Nanobody mutations at a surface of a PqqD family protein

Oily side chains and carboxylates lie close together on this patch of a PqqD family protein from Paenibacillaceae, where helices meet the edge of a strand. The chemical problem is that covering nonpolar surface is generally favorable, while taking water away from charged groups and backbone amides is costly unless they receive new partners. A binder has to manage both in a small space.

Target sequence: MNHYIRKSSCETIVLDDETMILNPESLTITKISQVGGFCWSQLSAAQSVHTLSAAVQEHYGDTELSVEQDITEFLFDLLECGLIEAKE

Starting binder, a 120-residue nanobody: QVQLQESGGGLVQAGGSLRLSCAASGSINGILDGGWYRQAPGKQRELVAAITSDGNTDYANSVKGRFTISRDNAANTVYLQMNSLKPEDTAVYYCNVNLERRLGLEQEYWGQGTQVTVSS

The two are predicted to dock like this:
Amino acid sequence: MNHYIRKSSCETIVLDDETMILNPESLTITKISQVGGFCWSQLSAAQSVHTLSAAVQEHYGDTELSVEQDITEFLFDLLECGLIEAKE
Amino acid sequence: QVQLQESGGGLVQAGGSLRLSCAASGSINGILDGGWYRQAPGKQRELVAAITSDGNTDYANSVKGRFTISRDNAANTVYLQMNSLKPEDTAVYYCNVNLERRLGLEQEYWGQGTQVTVSS
Repeated sequence: MNHYIRKSSCETIVLDDETMILNPESLTITKISQVGGFCWSQLSAAQSVHTLSAAVQEHYGDTELSVEQDITEFLFDLLECGLIEAKE
Repeated sequence: QVQLQESGGGLVQAGGSLRLSCAASGSINGILDGGWYRQAPGKQRELVAAITSDGNTDYANSVKGRFTISRDNAANTVYLQMNSLKPEDTAVYYCNVNLERRLGLEQEYWGQGTQVTVSS
């Protein structure tokens, strides 16, 4: 099972419940809010889809189905943006 | 993946109308903010019209009363209705959108541009 972690080169700024991520390698700013912002905060340490899903359910209580699928797709989006890296 | 498809440009006589469309497709939850910019040869790109997620609009002074920005959230599309076109409106028009992906992730995309030419 793959684990994922924030790239150390990215900087995080949190303002008014919004997360802004500066990627100096691509010169981009990415905004993430709500559940995704929480997931990003957990990615300061290596996380799997399973550990992130558990953290989301614990933080928000029972959520709709597909939490693991939503998190899987979100992680793939973050990989595409160059904001996280896979650890295996 | 996410793609933007711009359409609706072309050649039109002064006083005529055109409607530009910018459709977002792919794995997205919707458009947060949208806008249209234009760039004439030798000039800087300028904002023409913007629309927020709440439907609030803003326009460049040069187009107020003639252009209308609108959105169709079900179709993930932003429109620019351009009426009473003038030769000064001749430019490449670019769609710019902030898209919502999963879990509150926002991504900005630019269209490739569509030529609008207004002949006198």

Nothing here is measured in a lab: the structures and the verdict on each mutation are all computed. Residues are numbered sequentially along each chain, not by an antibody scheme. The starting nanobody makes contact mainly through its third variable loop, CDR3, including Arg101 to Gln107. Every mutation is in the binder, and each trial is built on and compared with the template, meaning the best design so far.

Trial 1. Arginine 101 to isoleucine is paired with leucine 105 to tyrosine. In the template, Arg101 forms a salt bridge with target Asp77, and Leu105 rests against target Ile32, Phe74 and Asp77. The pair underperforms badly in silico, and no reliable binding arrangement emerges. Losing the charge could be responsible, as could forcing a larger, partly polar ring into the leucine's place.

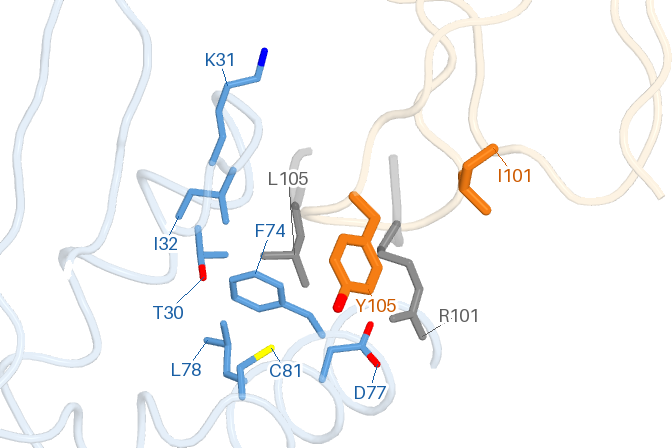
Arginine 101 to isoleucine and leucine 105 to tyrosine near target Ile32, Phe74 and Asp77, with old side chains gray, new ones orange and target residues blue. These views use one predicted model apiece and draw its polar contacts as dashes; the discussion ignores those that don't recur across predictions.

Trial 2. Glycine 104 to valine adds a side chain where the binder's backbone hydrogen-bonds to that of target Ser33. The mutation is predicted to weaken binding, and the complex cannot be modelled with confidence. Glycine permits close approaches and unusual backbone angles, either of which a branched valine may prevent.

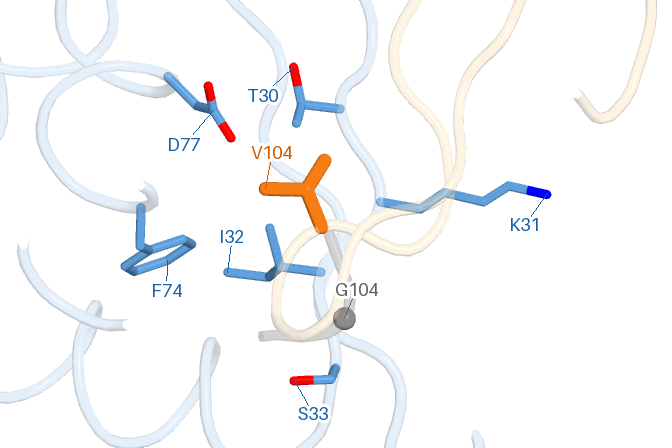
Glycine 104 to valine beside target Ile32, Ser33 and Phe74.

Trial 3. Leucine 103 to alanine shortens a side chain that sits among target Val35, Asp70, Ile71 and Phe74, while its backbone bonds to that of target Gly36. The variant underperforms in silico, with no dependable placement on the target. A lone methyl group probably leaves much of this largely nonpolar pocket empty.

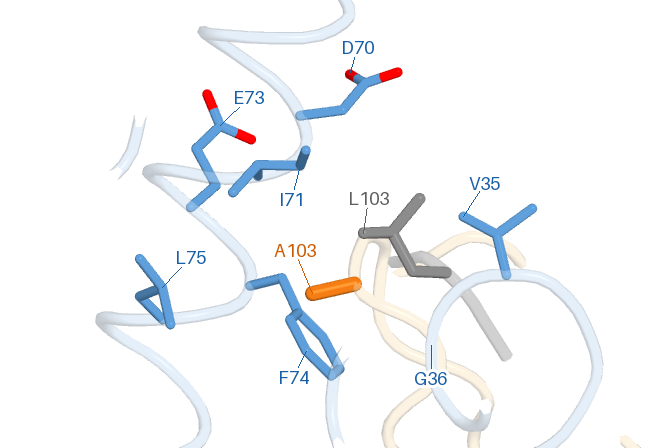
Leucine 103 to alanine, overlaid on the template's pose, with target Val35, Ile71 and Phe74.

Trial 4. Leucine 103 to phenylalanine comes with glycine 104 to arginine, altering both the occupant of the pocket by target Phe74 and the backbone partner of target Ser33. Together they are predicted to weaken binding, and the new contacts are uncertain. Both add bulk where the loop lies close to the target, so crowding is plausible, although neither can be singled out.

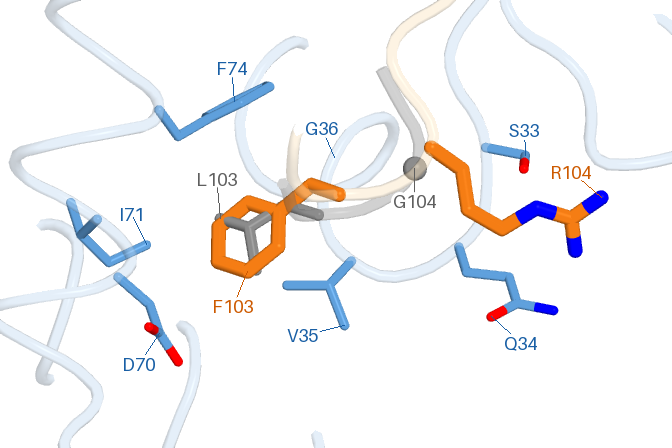
Leucine 103 to phenylalanine and glycine 104 to arginine near target Ser33, Val35 and Phe74.

Trial 5. Serine 27 to isoleucine, in the CDR1 loop, accompanies leucine 105 to glutamine. Ser27 only grazes target Glu73, whereas Leu105 covers target Ile32 and Phe74. In silico this combination underperforms, and it yields no trustworthy complex. A polar amide on a hydrophobic patch is the likelier problem, but the isoleucine may contribute.

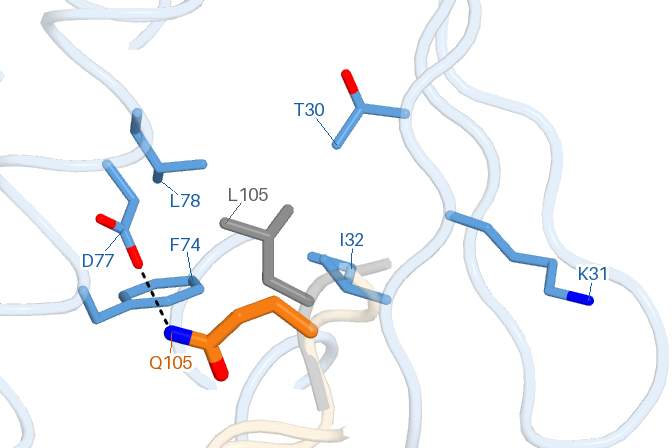
Leucine 105 to glutamine against target Ile32, Phe74 and Leu78.

Trial 6. Leucine 103 to arginine places a positive charge on the residue that lies between target Val35, Ile71 and Phe74 and also touches Asp70. Binding is predicted to weaken, and the nanobody's position becomes uncertain. Even with an acid at its rim, the pocket seems a poor home for a long, strongly hydrated side chain.

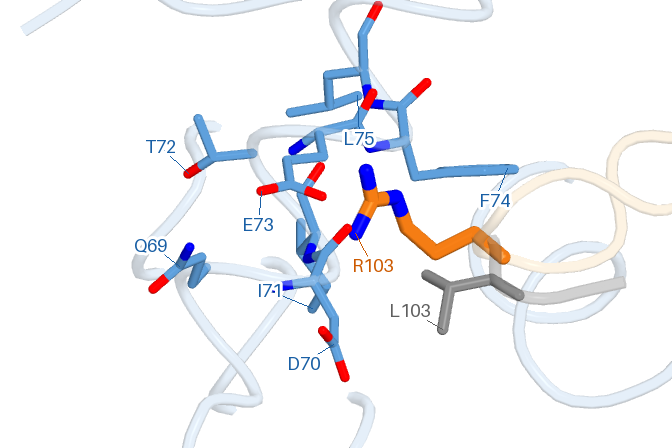
Leucine 103 to arginine, superimposed on the template's pose, near target Asp70, Ile71 and Phe74.

Trial 7. Glycine 104 to threonine is combined with glutamate 106 to serine. Gly104 pairs with the backbone of target Ser33, and Glu106 meets target Lys31 through a backbone hydrogen bond, packing and a salt bridge. The variant underperforms by a wide margin in silico, leaving no credible arrangement to inspect. Threonine branches like the valine of trial 2, and serine gives up both length and charge, so either may disturb the pairing along the target's strand.

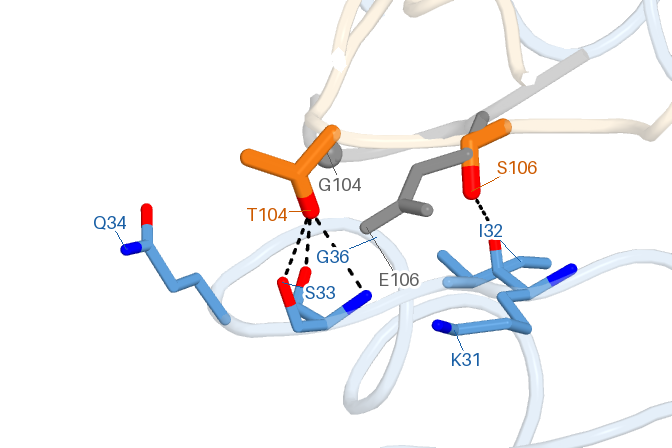
Glycine 104 to threonine and glutamate 106 to serine alongside target Lys31, Ile32 and Ser33.

Trial 8. Serine 27 to threonine adds a methyl group to a residue in only faint contact with target Glu73. Predicted binding is essentially unchanged, and the template stays. Thr27 brushes target Asp77 instead, apparently still too short to engage the acidic helix properly.

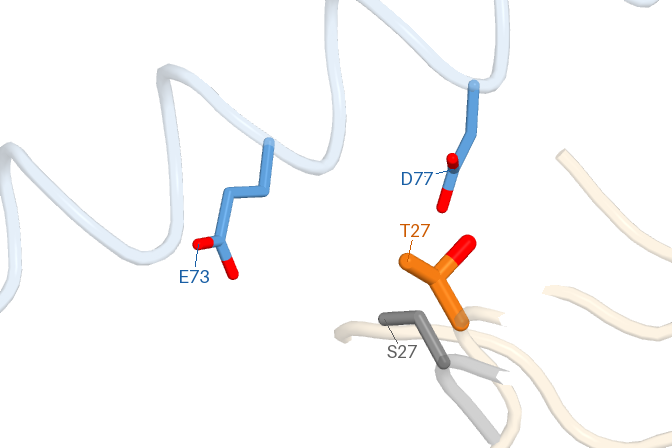
Serine 27 to threonine with target Glu73 and Asp77.

Trial 9. Arginine 101 to tyrosine replaces the salt-bridge partner of target Asp77 with a neutral ring. It underperforms in silico, and no convincing complex is found. With the mutation made alone, the case for a positive charge here is clearer than in trial 1, since a hydroxyl is generally a weaker partner for a carboxylate.

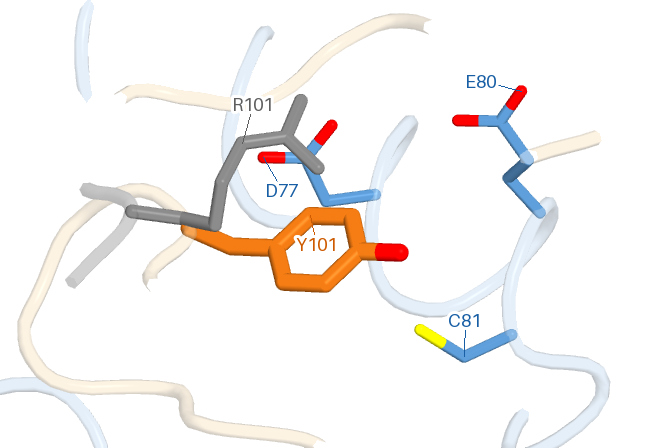
Arginine 101 to tyrosine near target Asp77, Glu80 and Cys81.

Trial 10. Serine 27 to lysine puts a long, positive side chain where the serine just reaches target Glu73. The variant runs level with the template in silico and is not adopted. Lys27 does form a salt bridge with Glu73, but an exposed ion pair may barely repay the cost of shedding water and restraining a flexible chain.

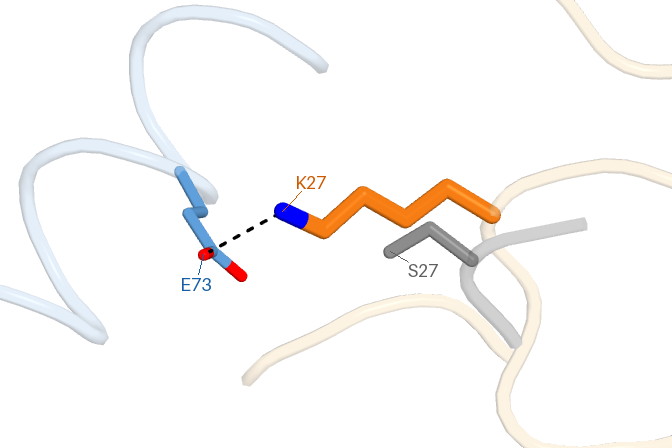
Serine 27 to lysine facing target Glu73.

Trial 11. Serine 27 to arginine is made together with arginine 102 to proline. Ser27 hardly touches target Glu73, while Arg102 lies against it and forms salt bridges with both it and target Asp70. The pair is predicted to strengthen binding greatly and becomes the template. Arg27 takes over the bridge to Asp70, hydrogen-bonds to target Gln69 and lies along Gln69 and Glu73, while Pro102 rests on Asp70. Elsewhere, binder Arg101 gains a bridge to Glu73 and Leu105 reaches target Thr30, although Glu106 loses its bridge to target Lys31 and Gln107 its packing on target Cys81. CDR1 may now supply the charge while proline stiffens CDR3, but neither mutation is tested alone, so the credit is shared.

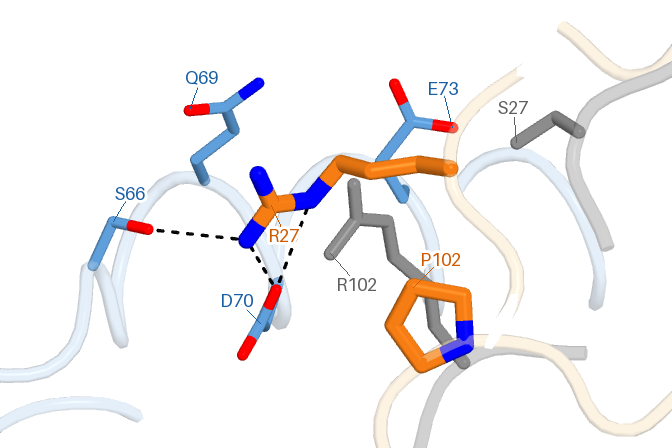
Serine 27 to arginine and arginine 102 to proline with target Gln69, Asp70 and Glu73.

Trial 12. Asparagine 29 to arginine changes a CDR1 residue that has no consistent contact with the target. It is predicted to weaken binding sharply. Arg29 bridges to target Asp70, but binder Arg27 and Pro102 both lose their hold on that residue. Arg27 turns to target Asp77, and binder Arg101 trades target Glu73 for Glu80. The added arginine appears to compete for an acid that already has a partner, unsettling a better network.

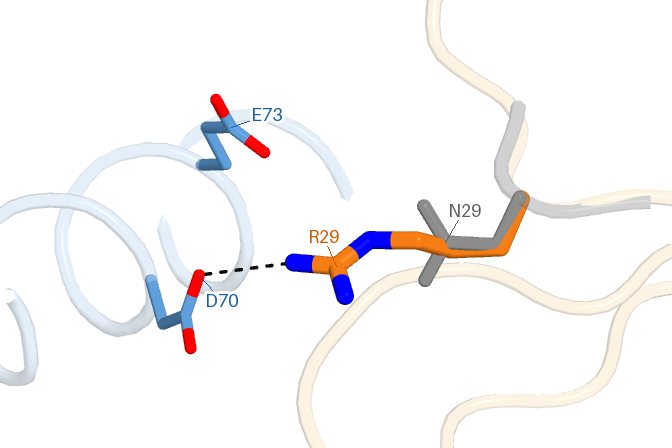
Asparagine 29 to arginine near target Asp70 and Glu73, with the old binder overlaid on the new pose.

Trial 13. Glycine 104 to tyrosine is joined by leucine 105 to methionine. Gly104 still bonds to the backbone of target Ser33, and Leu105 now spans target Thr30, Ile32, Phe74, Asp77 and Leu78. The result heavily underperforms in silico and has no well-defined docking position. A large ring in place of glycine is the more obvious suspect, given trial 2, though the flexible methionine is not cleared.

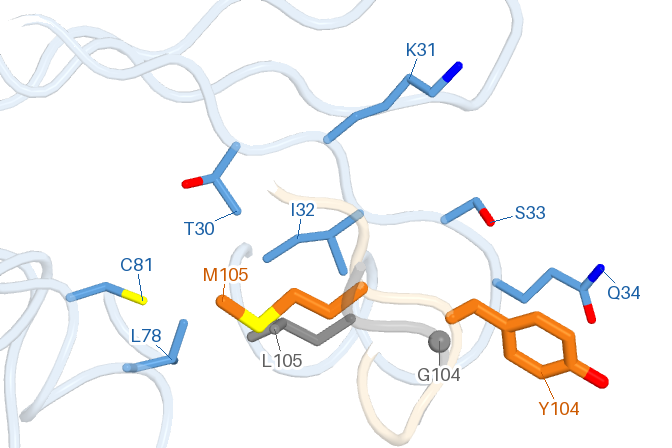
Glycine 104 to tyrosine and leucine 105 to methionine near target Ile32, Ser33 and Leu78.

Trial 14. Isoleucine 31 to leucine moves the branch point of a CDR1 side chain that makes no lasting contact with the target. This variant outperforms the template in silico and replaces it. Binder Leu31 also stays clear of the target, so the contacts do not explain the gain. An effect on the nanobody's own loop packing is one possibility.

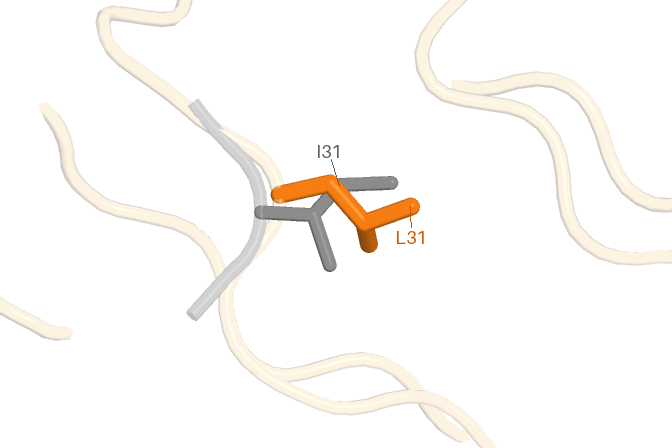
Isoleucine 31 to leucine in the binder, with no target residue near enough to draw.

Trial 15. Tyrosine 109 to methionine removes an aromatic ring late in CDR3 that only skims target Asp77. A large weakening of binding is predicted, and the complex is no longer confidently placed. So faint a contact hardly accounts for this, and the ring may instead support the shape of the loop.

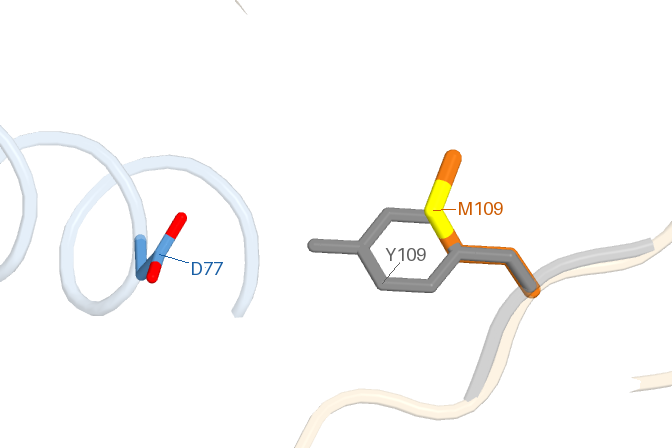
Tyrosine 109 to methionine, laid over the template's pose, near target Asp77.

Trial 16. Glutamine 107 to arginine lengthens and charges a residue that now makes only glancing contact with target Cys81. The mutation is predicted to strengthen binding and is carried into the template. Arg107 forms salt bridges with target Asp77 and Glu80 and lies against the latter. Unlike the arginine of trial 12, it seems to extend the charge network along the helix without displacing existing partners.

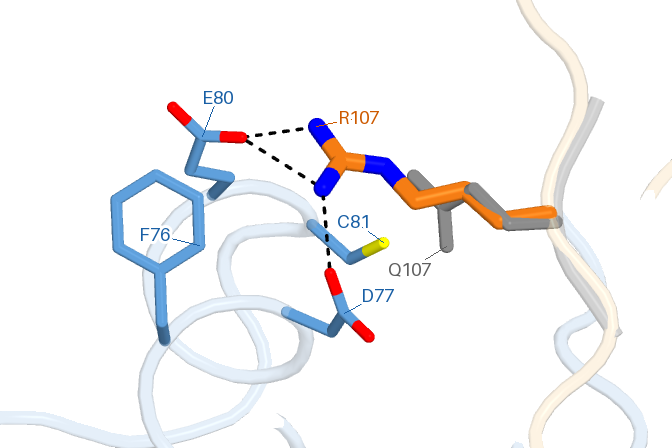
Glutamine 107 to arginine with target Asp77, Glu80 and Cys81.

Trial 17. Leucine 103 to methionine is paired with arginine 107 to tyrosine. Leu103 occupies the pocket at target Val35, Ile71 and Phe74, and Arg107 bridges target Asp77 and Glu80. In silico the pair underperforms severely. Met103 keeps the pocket contacts, extends to target Cys39 and adds a backbone hydrogen bond to target Ser33, while Tyr107 settles on target Cys81 without the salt bridges. Binder Arg27 gains a bridge to target Glu73 but loses its bond to Gln69, and binder Gln1 loses its contacts with target Glu73 and Phe76. The missing charge at 107 probably matters, but the methionine's share is unknown.

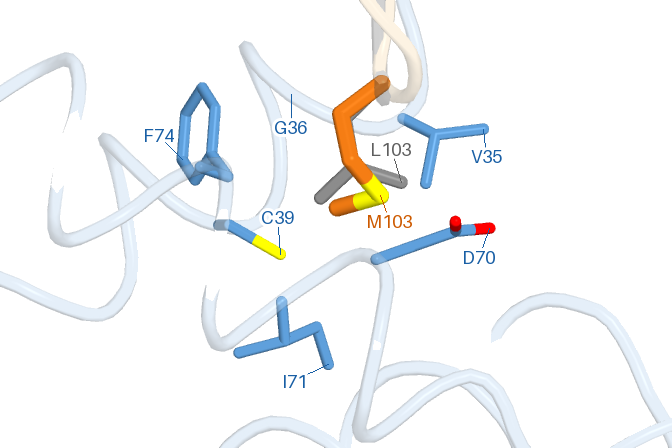
Leucine 103 to methionine among target Val35, Cys39, Ile71 and Phe74.

Trial 18. Leucine 103 to valine takes one carbon from the side chain that contacts target Val35, Asp70, Ile71 and Phe74, beside the backbone bond to target Gly36. Binding is predicted to weaken greatly. Val103 no longer reaches Ile71, and the bond to Gly36 is gone. Binder Arg27 also slips from target Gln69 and Glu73 toward Glu64 and Ser66. As with alanine, being nonpolar seems insufficient without the length to fill the pocket.

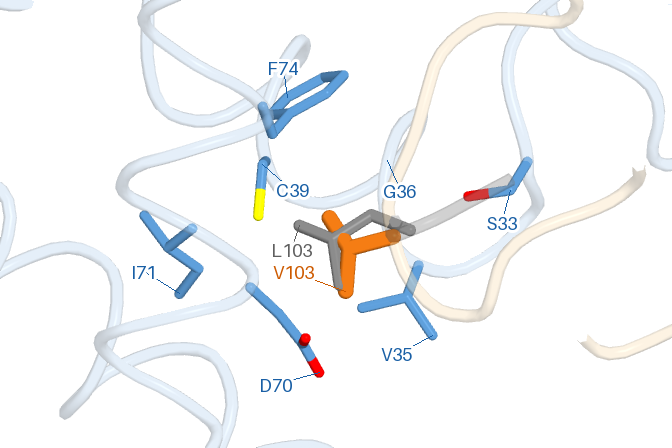
Leucine 103 to valine with target Val35, Gly36, Ile71 and Phe74.

Trial 19. Leucine 103 to serine puts a small hydroxyl side chain in place of the leucine held by target Val35, Ile71 and Phe74. The variant underperforms drastically in silico. The nanobody shifts, and Ser103 ends up against target Glu73, Phe74 and Asp77, hydrogen-bonding to Asp77. Binder Arg27 moves toward Asp77 too, abandoning target Gln69. The new polar contacts appear to be poor compensation for vacating the pocket.

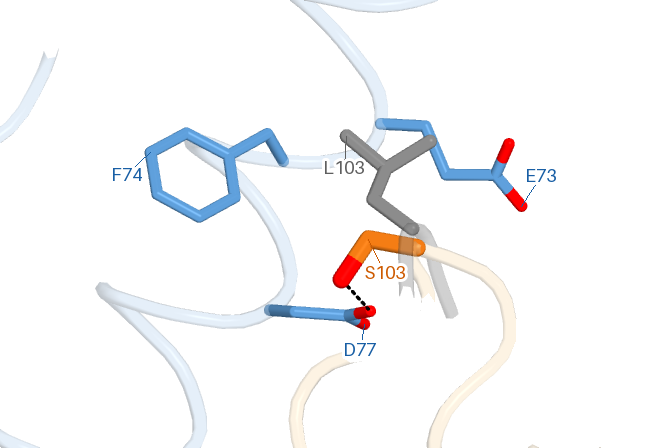
Leucine 103 to serine near target Glu73, Phe74 and Asp77, with the old binder superimposed on the new pose.

The best design overall is the template from trial 16, which carries serine 27 to arginine, isoleucine 31 to leucine, arginine 102 to proline and glutamine 107 to arginine. It far outperforms the starting nanobody in silico, and its interface is predicted with confidence.

Final sequence: QVQLQESGGGLVQAGGSLRLSCAASGRINGLLDGGWYRQAPGKQRELVAAITSDGNTDYANSVKGRFTISRDNAANTVYLQMNSLKPEDTAVYYCNVNLERPLGLEREYWGQGTQVTVSS

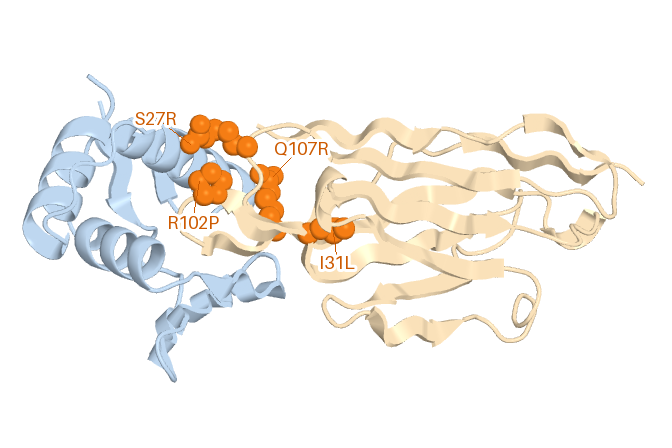
The whole final complex, with the target pale blue, the binder pale orange and side chains that differ from the start as orange spheres.

The predictions favor a binder that fits the nonpolar center closely. Leucine at binder position 103 suits the pocket of target Val35, Ile71 and Phe74, where shorter, polar and charged replacements all fare worse. Binder Leu105 covers target Ile32, Phe74 and Leu78, although its alternatives are only tested alongside other mutations. Glycine is preferred at 104, and the backbones of binder residues 103, 104 and 106 pair with target Gly36, Ser33 and Lys31, respectively.

Along the acidic helix, the predictions favor arginines with distinct stations: binder Arg27 at target Gln69 and Asp70, in combination with Pro102; Arg101 at target Glu73 and Asp77; and Arg107 at target Asp77 and Glu80. They also favor binder Leu31 and Tyr109, for reasons the contacts leave open. They argue against bulk at 104, an underfilled pocket at 103, tyrosine in place of the bridging arginines, and extra positive charge that competes for an acid already engaged.